The target was a cold shock domain-containing protein from Rhodococcus rhodochrous, and the binder was a 119-residue nanobody. All structures and effects on binding described here were computed, and none has been tested at the bench.

Target sequence: MTSRGVVRFWRREDGWGAIDCVQTPGGCWVHFSEVEIDGFRALDPGQEVDFEWQKPTGRVEGFAFMATQVRPVRAEHDR

Starting nanobody: EVQLVESGGGLVQPGGSLRLSCAASGFTFSDYFMSWVRQAPGKGLEWVSYILSDGSRSNYADSVKGRFTISRDNSKNTLYLQMNSLRAEDTASYYCARGSVGGGGYAVWGQGTLVTVSS

The two are predicted to dock like this:
């Protein structure tokens, strides 16, 4: 299921970060390999993204959710 | 003490297969996602694959996707990498790591096991 969230932080040295979303309380862990961007796969705090998520049985870096298929959101210019 | 010990490397012909193992001790293995990384002679570290703590998600570098399979057995505290269709460019020391090592952070990793793919 596709959700929209905002990047909380990104650890460039470690290649992972977190996304906040109302559907995933506590946030989603995201590995750089799950980010769908041409070139260097990284995100920036405050960046809006569309993503899929799942709830592993354990935690990942303290997060109960993890994100996949993470894509930056482009602003709409026309309605 | 936290330890990761890789094994299963060796000399193999192009097109061959190897299965690497990583024995973990000193921590609750099932709480951590694990990664494989490799370092070719004279090159930097290259991320190969990761697998979630419960095994429900894994992912691969494009260079190995479709040929390598990461897996884990939490009852044996062991991480695996099944490497098929090996190529000369897969020659490297292979390391398992607790967590991500994409940027050279402070992840815990082992001493490595050498894989040589050569005629």
């Amino acid at each position: 299921m596709t959700s929209r969230g905002v990047v909380r932080f990104w650890r460039r040295e470690d290649g992972w970060g977190a996304i906040d979303c109302v559907q995933t309380p506590g946030g989603c862990w995201v590995h750089f390999s799950e980010v769908e961007i041409d070139g260097f796969r990284a995100l920036d705090p405050g960046q809006e993204v569309d993503f899929e998520w799942q709830k592993p049985t354990g935690r990942v870096e303290g997060f109960a959710f993890m994100a996949t298929q993470v894509r930056p959101v482009r602003a709409e210019h026309d309605r | 003490e936290v330890q990761l010990v890789e094994s299963g490397g060796g000399l193999v012909q192009p097109g061959g297969s190897l299965r690497l193992s990583c024995a973990a001790s000193g921590f609750t293995f099932s709480d951590y996602f694990m990664s494989w990384v490799r370092q070719a002679p004279g090159k930097g570290l290259e991320w190969v694959s990761y697998i979630l703590s419960d095994g429900s998600r894994s992912n691969y570098a494009d260079s190995v996707k479709g040929r390598f399979t990461i897996s884990r057995d939490n009852s044996k505290n062991t991480l695996y990498l099944q490497m098929n269709s090996l190529r000369a460019e897969d020659t490297a020391s292979y390391y398992c790591a607790r967590g991500s090592v994409g940027g050279g952070g402070y992840a815990v990793w082992g001493q490595g096991t050498l894989v040589t793919v050569s005629s």

Numbering runs sequentially along each chain, not by an antibody scheme. The site spanned the target's strand residues Trp29, His31 and Met66, a helical stretch from Phe32 to Glu34, and neighbouring loops. The starting nanobody engaged it mainly through CDR2, helped by Phe33 in CDR1 and Trp47 in the framework. Each trial mutated the best nanobody so far, called the parent.

## Trial 1: Tyr50→Arg and Gly103→Phe

Tyr50→Arg with Gly103→Phe was predicted to underperform the parent by a wide margin. In CDR2, Tyr50 had rested against target Trp29 and His31 and hydrogen-bonded to Glu34, while Gly103 in CDR3 only grazed target Asp14. The variant could not be placed reliably, and neither mutation could be blamed alone.

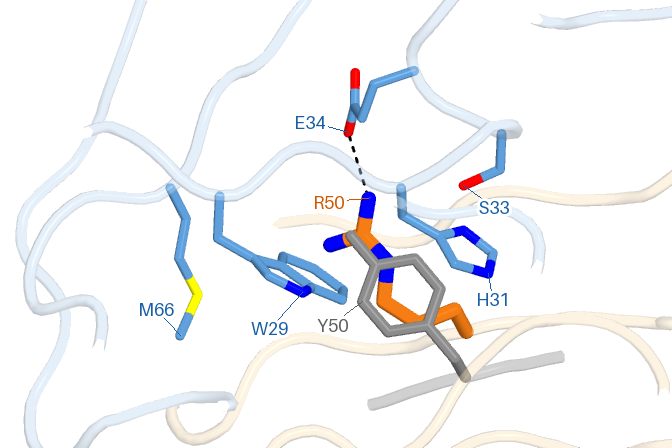
Tyr50→Arg, with the old side chain gray, the new one orange, and target residues including Trp29, His31 and Glu34 blue. These views use one predicted model apiece and draw its polar contacts as dashes; the text counts only contacts that most of the models share.

## Trial 2: Gly102→Leu and Tyr106→Arg

Relative to the parent, Gly102→Leu with Tyr106→Arg raised predicted affinity, and both were kept. These CDR3 positions had scarcely reached target Asp14. Leu102 now lay against target Gly15 and Phe32, whereas Arg106 sat near the like charge of target Arg11. The new hydrophobic contact seemed the likelier benefit, though it was not isolated.

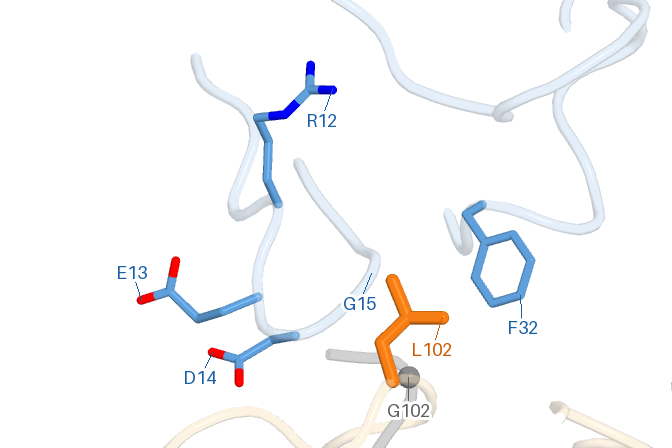
Gly102→Leu beside target Asp14, Gly15 and Phe32.

## Trial 3: Leu52→Tyr

With Leu52→Tyr, predicted binding went down sharply. This CDR2 leucine had nestled among target Trp29, Pro56, Val60 and Met66. No dependable pose emerged, but I suspect that hydrophobic patch could not accommodate a bulky, rigid phenol.

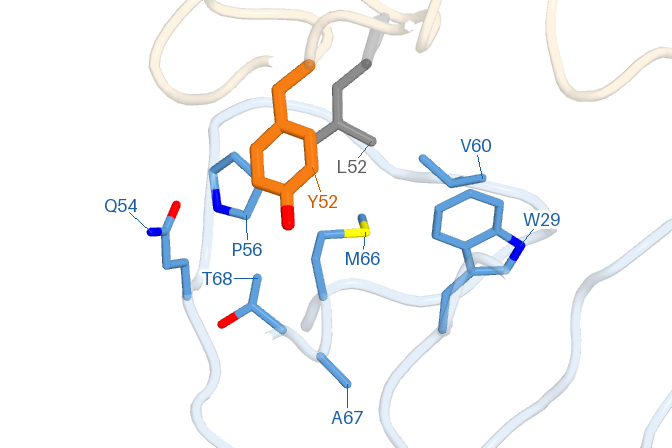
Leu52→Tyr among target Trp29, Pro56, Val60 and Met66.

## Trial 4: Val101→Pro

The Val101→Pro variant was modelled as roughly equivalent to the parent and was not adopted. In CDR3, Val101 had touched target His31 and Phe32 and shared a backbone hydrogen bond with Asp14. Proline held no consistent contact, suggesting that these interactions were dispensable.

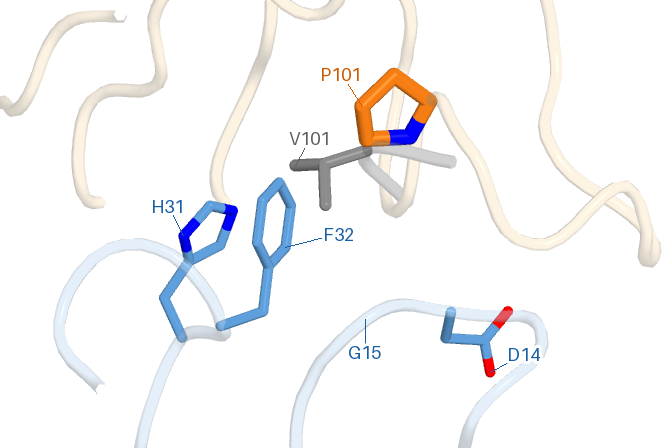
Val101→Pro near target Asp14, His31 and Phe32.

## Trial 5: Arg57→Ser

When Arg57→Ser was introduced, the predicted complex was much weaker. The CDR2 arginine had formed a salt bridge with target Glu34 and leaned on Met66 and Thr68. The variant's placement was uncertain, but serine was probably too short to do either job.

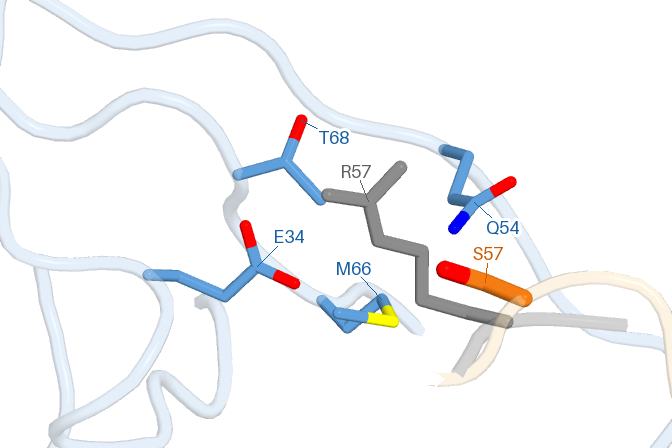
Arg57→Ser with target Glu34, Met66 and Thr68.

## Trial 6: Tyr50→Glu

I'd call Tyr50→Glu a heavy loss for predicted binding. It gave no trustworthy pose. Removing the ring from target Trp29 and His31 was probably costly, and an acid facing target Glu34 could have turned a hydrogen bond into repulsion.

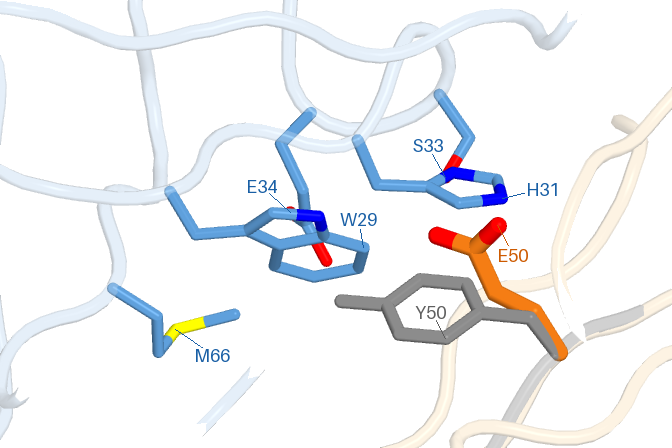
Tyr50→Glu laid onto the earlier pose, beside target Trp29, His31 and Glu34.

## Trial 7: Phe33→Arg and Tyr50→Ile

Phe33→Arg with Tyr50→Ile fell far short of the parent in the prediction. The CDR1 phenylalanine had contacted target Trp16, Trp29 and Glu61, so the pair removed two aromatic neighbours of Trp29 at once. No binding mode was clear, and the two effects could not be separated.

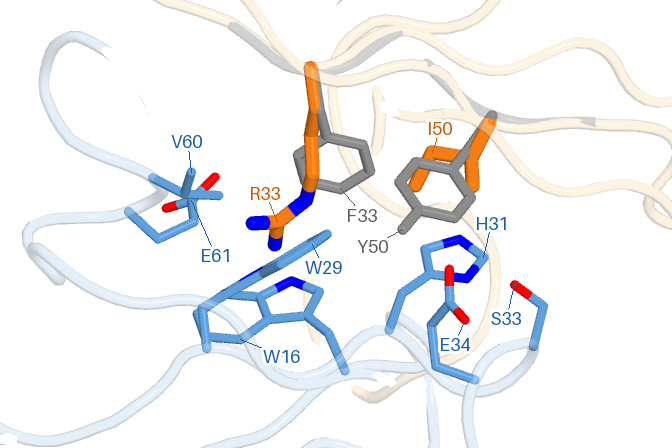
Phe33→Arg and Tyr50→Ile laid onto the earlier pose, with target Trp16, Trp29, His31 and Glu61.

## Trial 8: Leu52→Met and Arg106→Glu

Against the parent, Leu52→Met with Arg106→Glu lowered computed affinity. Methionine retained leucine's hydrophobic partners, while Glu106 removed the positive charge near target Arg11 and merely brushed Asp14. These contacts did not explain the decline.

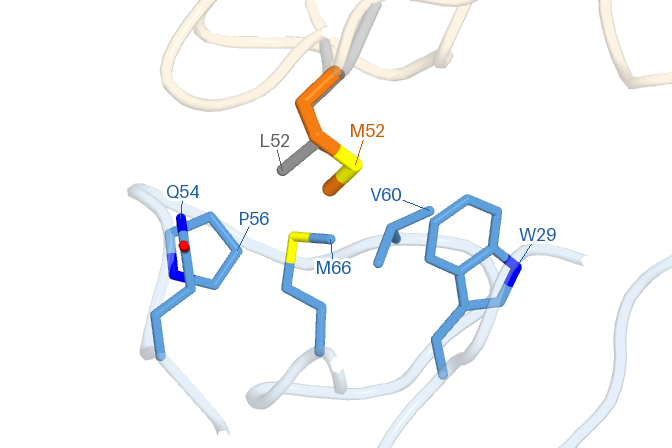
Leu52→Met among target Trp29, Pro56, Val60 and Met66.

## Trial 9: Tyr50→Thr

With Tyr50→Thr, expected binding dropped steeply, and the nanobody found no convincing orientation. Threonine kept a hydroxyl, but presumably lacked both the reach to target Glu34 and the flat surface to cover Trp29 and His31.

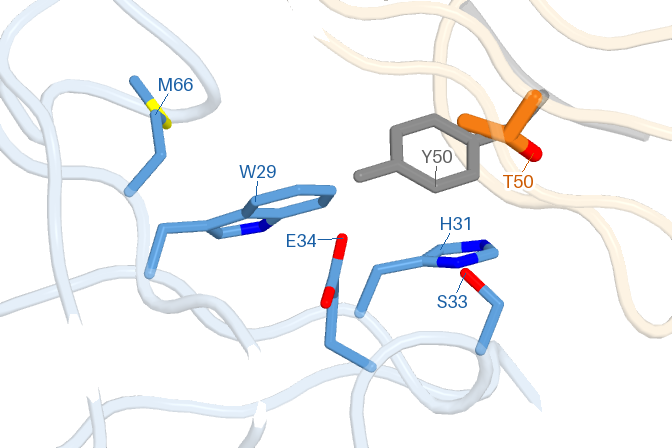
Tyr50→Thr facing target Trp29, His31 and Glu34.

## Trial 10: Tyr50→Gln

The Tyr50→Gln variant was predicted to be a far weaker binder than the parent. Its contacts could not be assigned. Glutamine is longer than threonine and can donate hydrogen bonds, so polarity and some extra reach apparently could not replace the tyrosine ring.

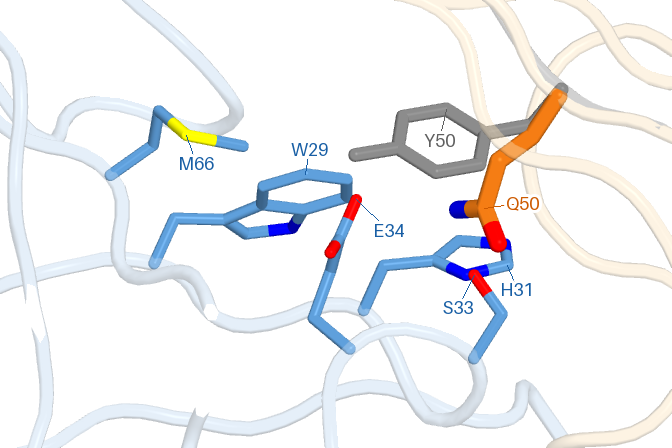
Tyr50→Gln laid onto the earlier pose, near target Trp29, His31 and Glu34.

## Trial 11: Gly99→Arg and Gly105→Glu

When Gly99→Arg and Gly105→Glu were introduced, the modelled complex was weaker. Both CDR3 glycines had skimmed acidic target residues, including Asp14, and neither replacement made a lasting contact. Lost loop flexibility, or an acid near target Glu13 and Asp14, may have contributed.

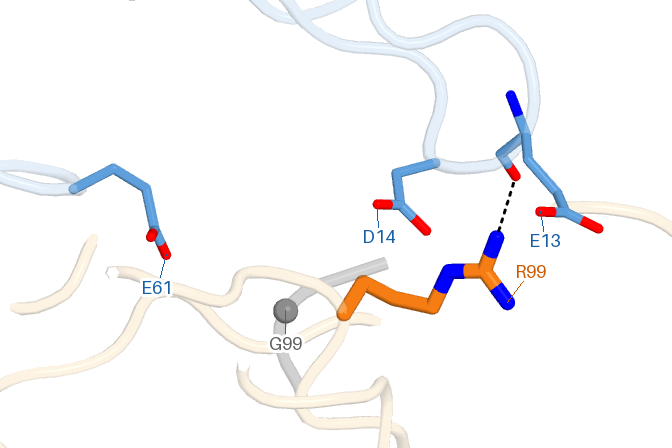
Gly99→Arg with target Glu13, Asp14 and Glu61.

## Trial 12: Ser53→Gly

I'd call Ser53→Gly a winner for predicted binding, and it was carried forward. This CDR2 serine had only glanced off target Arg59, and glycine had no stable partner. Binder Asn59 also lost its packing against target Ser33. The contacts did not account for the gain, although glycine may have eased the loop's backbone.

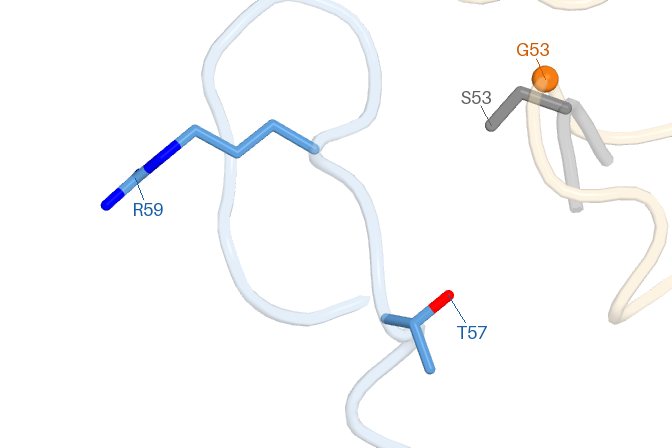
Ser53→Gly near target Thr57 and Arg59.

## Trial 13: Phe33→Tyr and Arg57→Tyr

Phe33→Tyr with Arg57→Tyr roughly matched the parent in predicted binding and was not kept. Tyr33 preserved contact with target Trp29 and Glu61 and added Val60. Tyr57 still lay on target Met66 and Thr68, trading the Glu34 salt bridge for a hydrogen bond and packing. Position 57 therefore seemed able to manage without a charge, unless the two mutations offset each other.

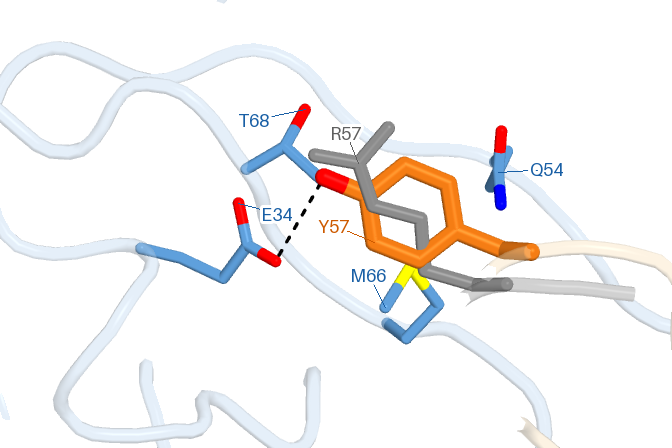
Arg57→Tyr beside target Glu34, Met66 and Thr68.

## Trial 14: Asn59→Tyr

With the parent as baseline, Asn59→Tyr greatly lowered predicted affinity. This CDR2 asparagine had hydrogen-bonded to target Glu34 and to both the backbone and side chain of Ser33. The variant's pose was unresolved, but a large ring probably could not reproduce that compact polar network.

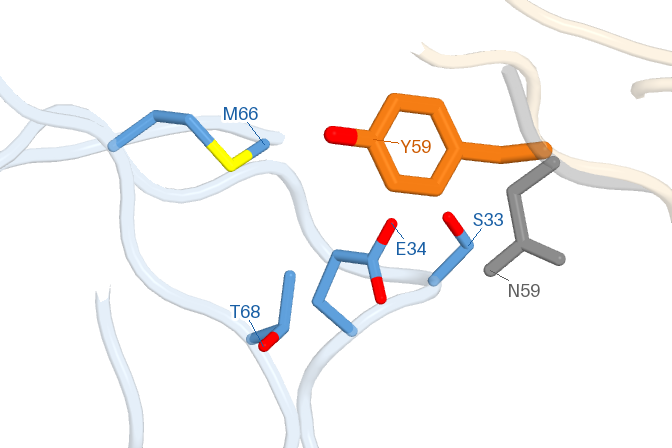
Asn59→Tyr laid onto the earlier pose, by target Ser33 and Glu34.

## Trial 15: Tyr50→Ser and Val101→Arg

With Tyr50→Ser and Val101→Arg, computed binding fell a long way, and no credible complex emerged. In this parent, Val101 only skirted target Glu13 and Asp14, while Tyr50 still held Trp29, His31 and Glu34. Earlier trials made the lost tyrosine a plausible cause, though arginine's share remained unknown.

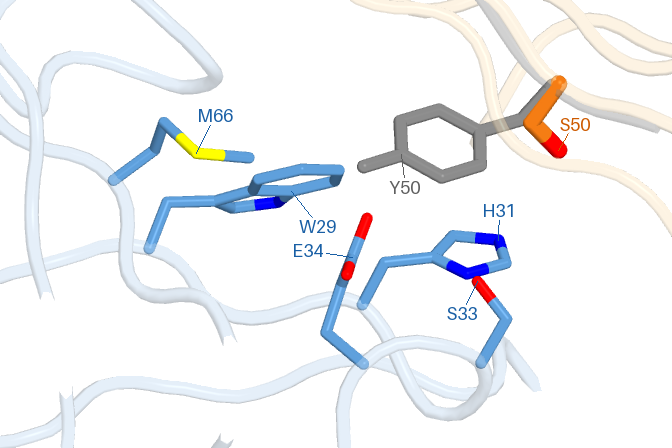
Tyr50→Ser laid onto the earlier pose, with target Trp29, His31 and Glu34.

## Trial 16: Leu102→Gln and Gly105→Arg

The variant carrying Leu102→Gln and Gly105→Arg was a stronger predicted binder and became the parent. Gln102 kept leucine's backbone hydrogen bond with target Glu13 and its contacts with Gly15 and Phe32. It also reached target Phe40 and hydrogen-bonded to the backbone of Arg41. Where glycine had lacked a steady partner, Arg105 lay along target Glu13 and formed a salt bridge. Either mutation, or both, could have supplied the gain.

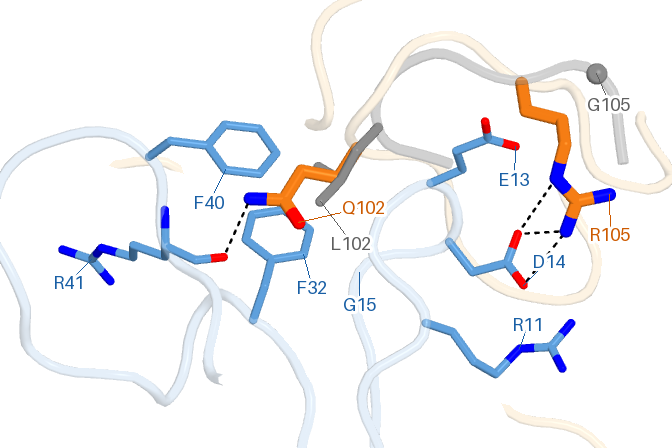
Leu102→Gln and Gly105→Arg with target Glu13, Phe32, Phe40 and Arg41.

## Trial 17: Asp31→Tyr

When Asp31→Tyr was introduced into CDR1, the predicted complex was weaker. Old and new residues alike made only marginal contact with target Arg59, leaving no clear structural explanation.

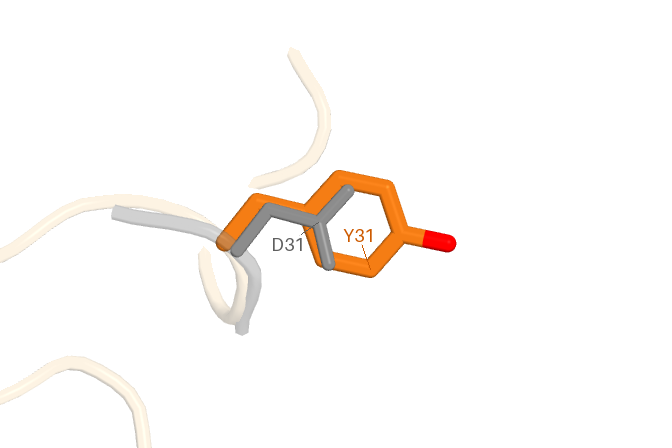
Asp31→Tyr, with no target residue close enough to be drawn.

## Trial 18: Tyr50→Leu and Ser56→Asp

I'd call Tyr50→Leu with Ser56→Asp a large setback for modelled binding. Leu50 retained target His31 but lost Trp29 and Glu34. Also in CDR2, Asp56 hydrogen-bonded to target Thr57, where serine had engaged Gln54. Binder Asp54 switched its bond with the target backbone from Thr57 to Gly58, Leu52 lost target Met66, and Arg57 lost target Thr68. Together, the mutations appeared to have shifted how CDR2 sat.

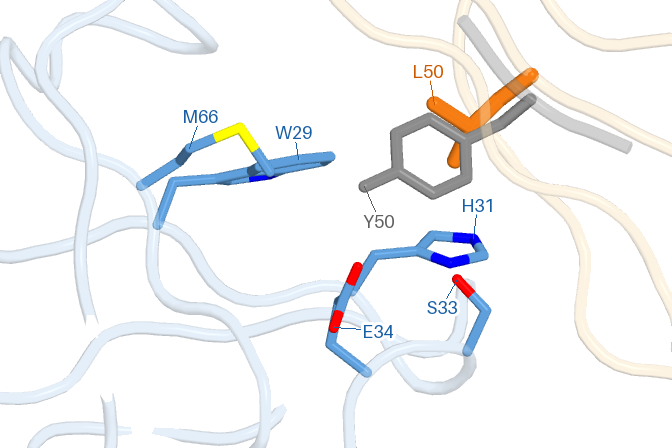
Tyr50→Leu beside target Trp29, His31 and Glu34.

## The resulting design

The best design came from trial 16. It carried Ser53→Gly, Gly102→Gln, Gly105→Arg and Tyr106→Arg, and was predicted to bind far better than the starting nanobody, with a confidently modelled interface.

Final nanobody: EVQLVESGGGLVQPGGSLRLSCAASGFTFSDYFMSWVRQAPGKGLEWVSYILGDGSRSNYADSVKGRFTISRDNSKNTLYLQMNSLRAEDTASYYCARGSVQGGRRAVWGQGTLVTVSS

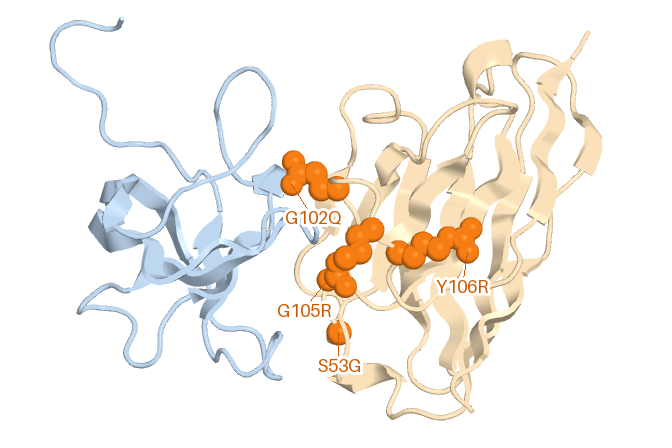
The final complex, with the target pale blue, the binder pale orange, and side chains that differ from the start as orange spheres.

Against this target, the predictions favored preserving the CDR2 core. That meant tyrosine at binder position 50 for target Trp29, His31 and Glu34, leucine at 52 for the hydrophobic patch, and a compact amide at 59 for target Ser33 and Glu34. Position 57 suited a long side chain able to bond with target Glu34 while covering Met66 and Thr68. Aromatic residues at binder positions 33 and 47 flanked this core, although 33 was never varied alone and 47 was never varied at all.

Around the core, the predictions favored glycine at 53 and, within paired mutations, a CDR3 that reached further: glutamine at 102 toward target Phe32, Phe40 and Arg41, and arginine at 105 toward target Glu13. They argued against a non-aromatic residue at 50, a bulky ring at 52 or 59, a short side chain at 57, and tyrosine at 31.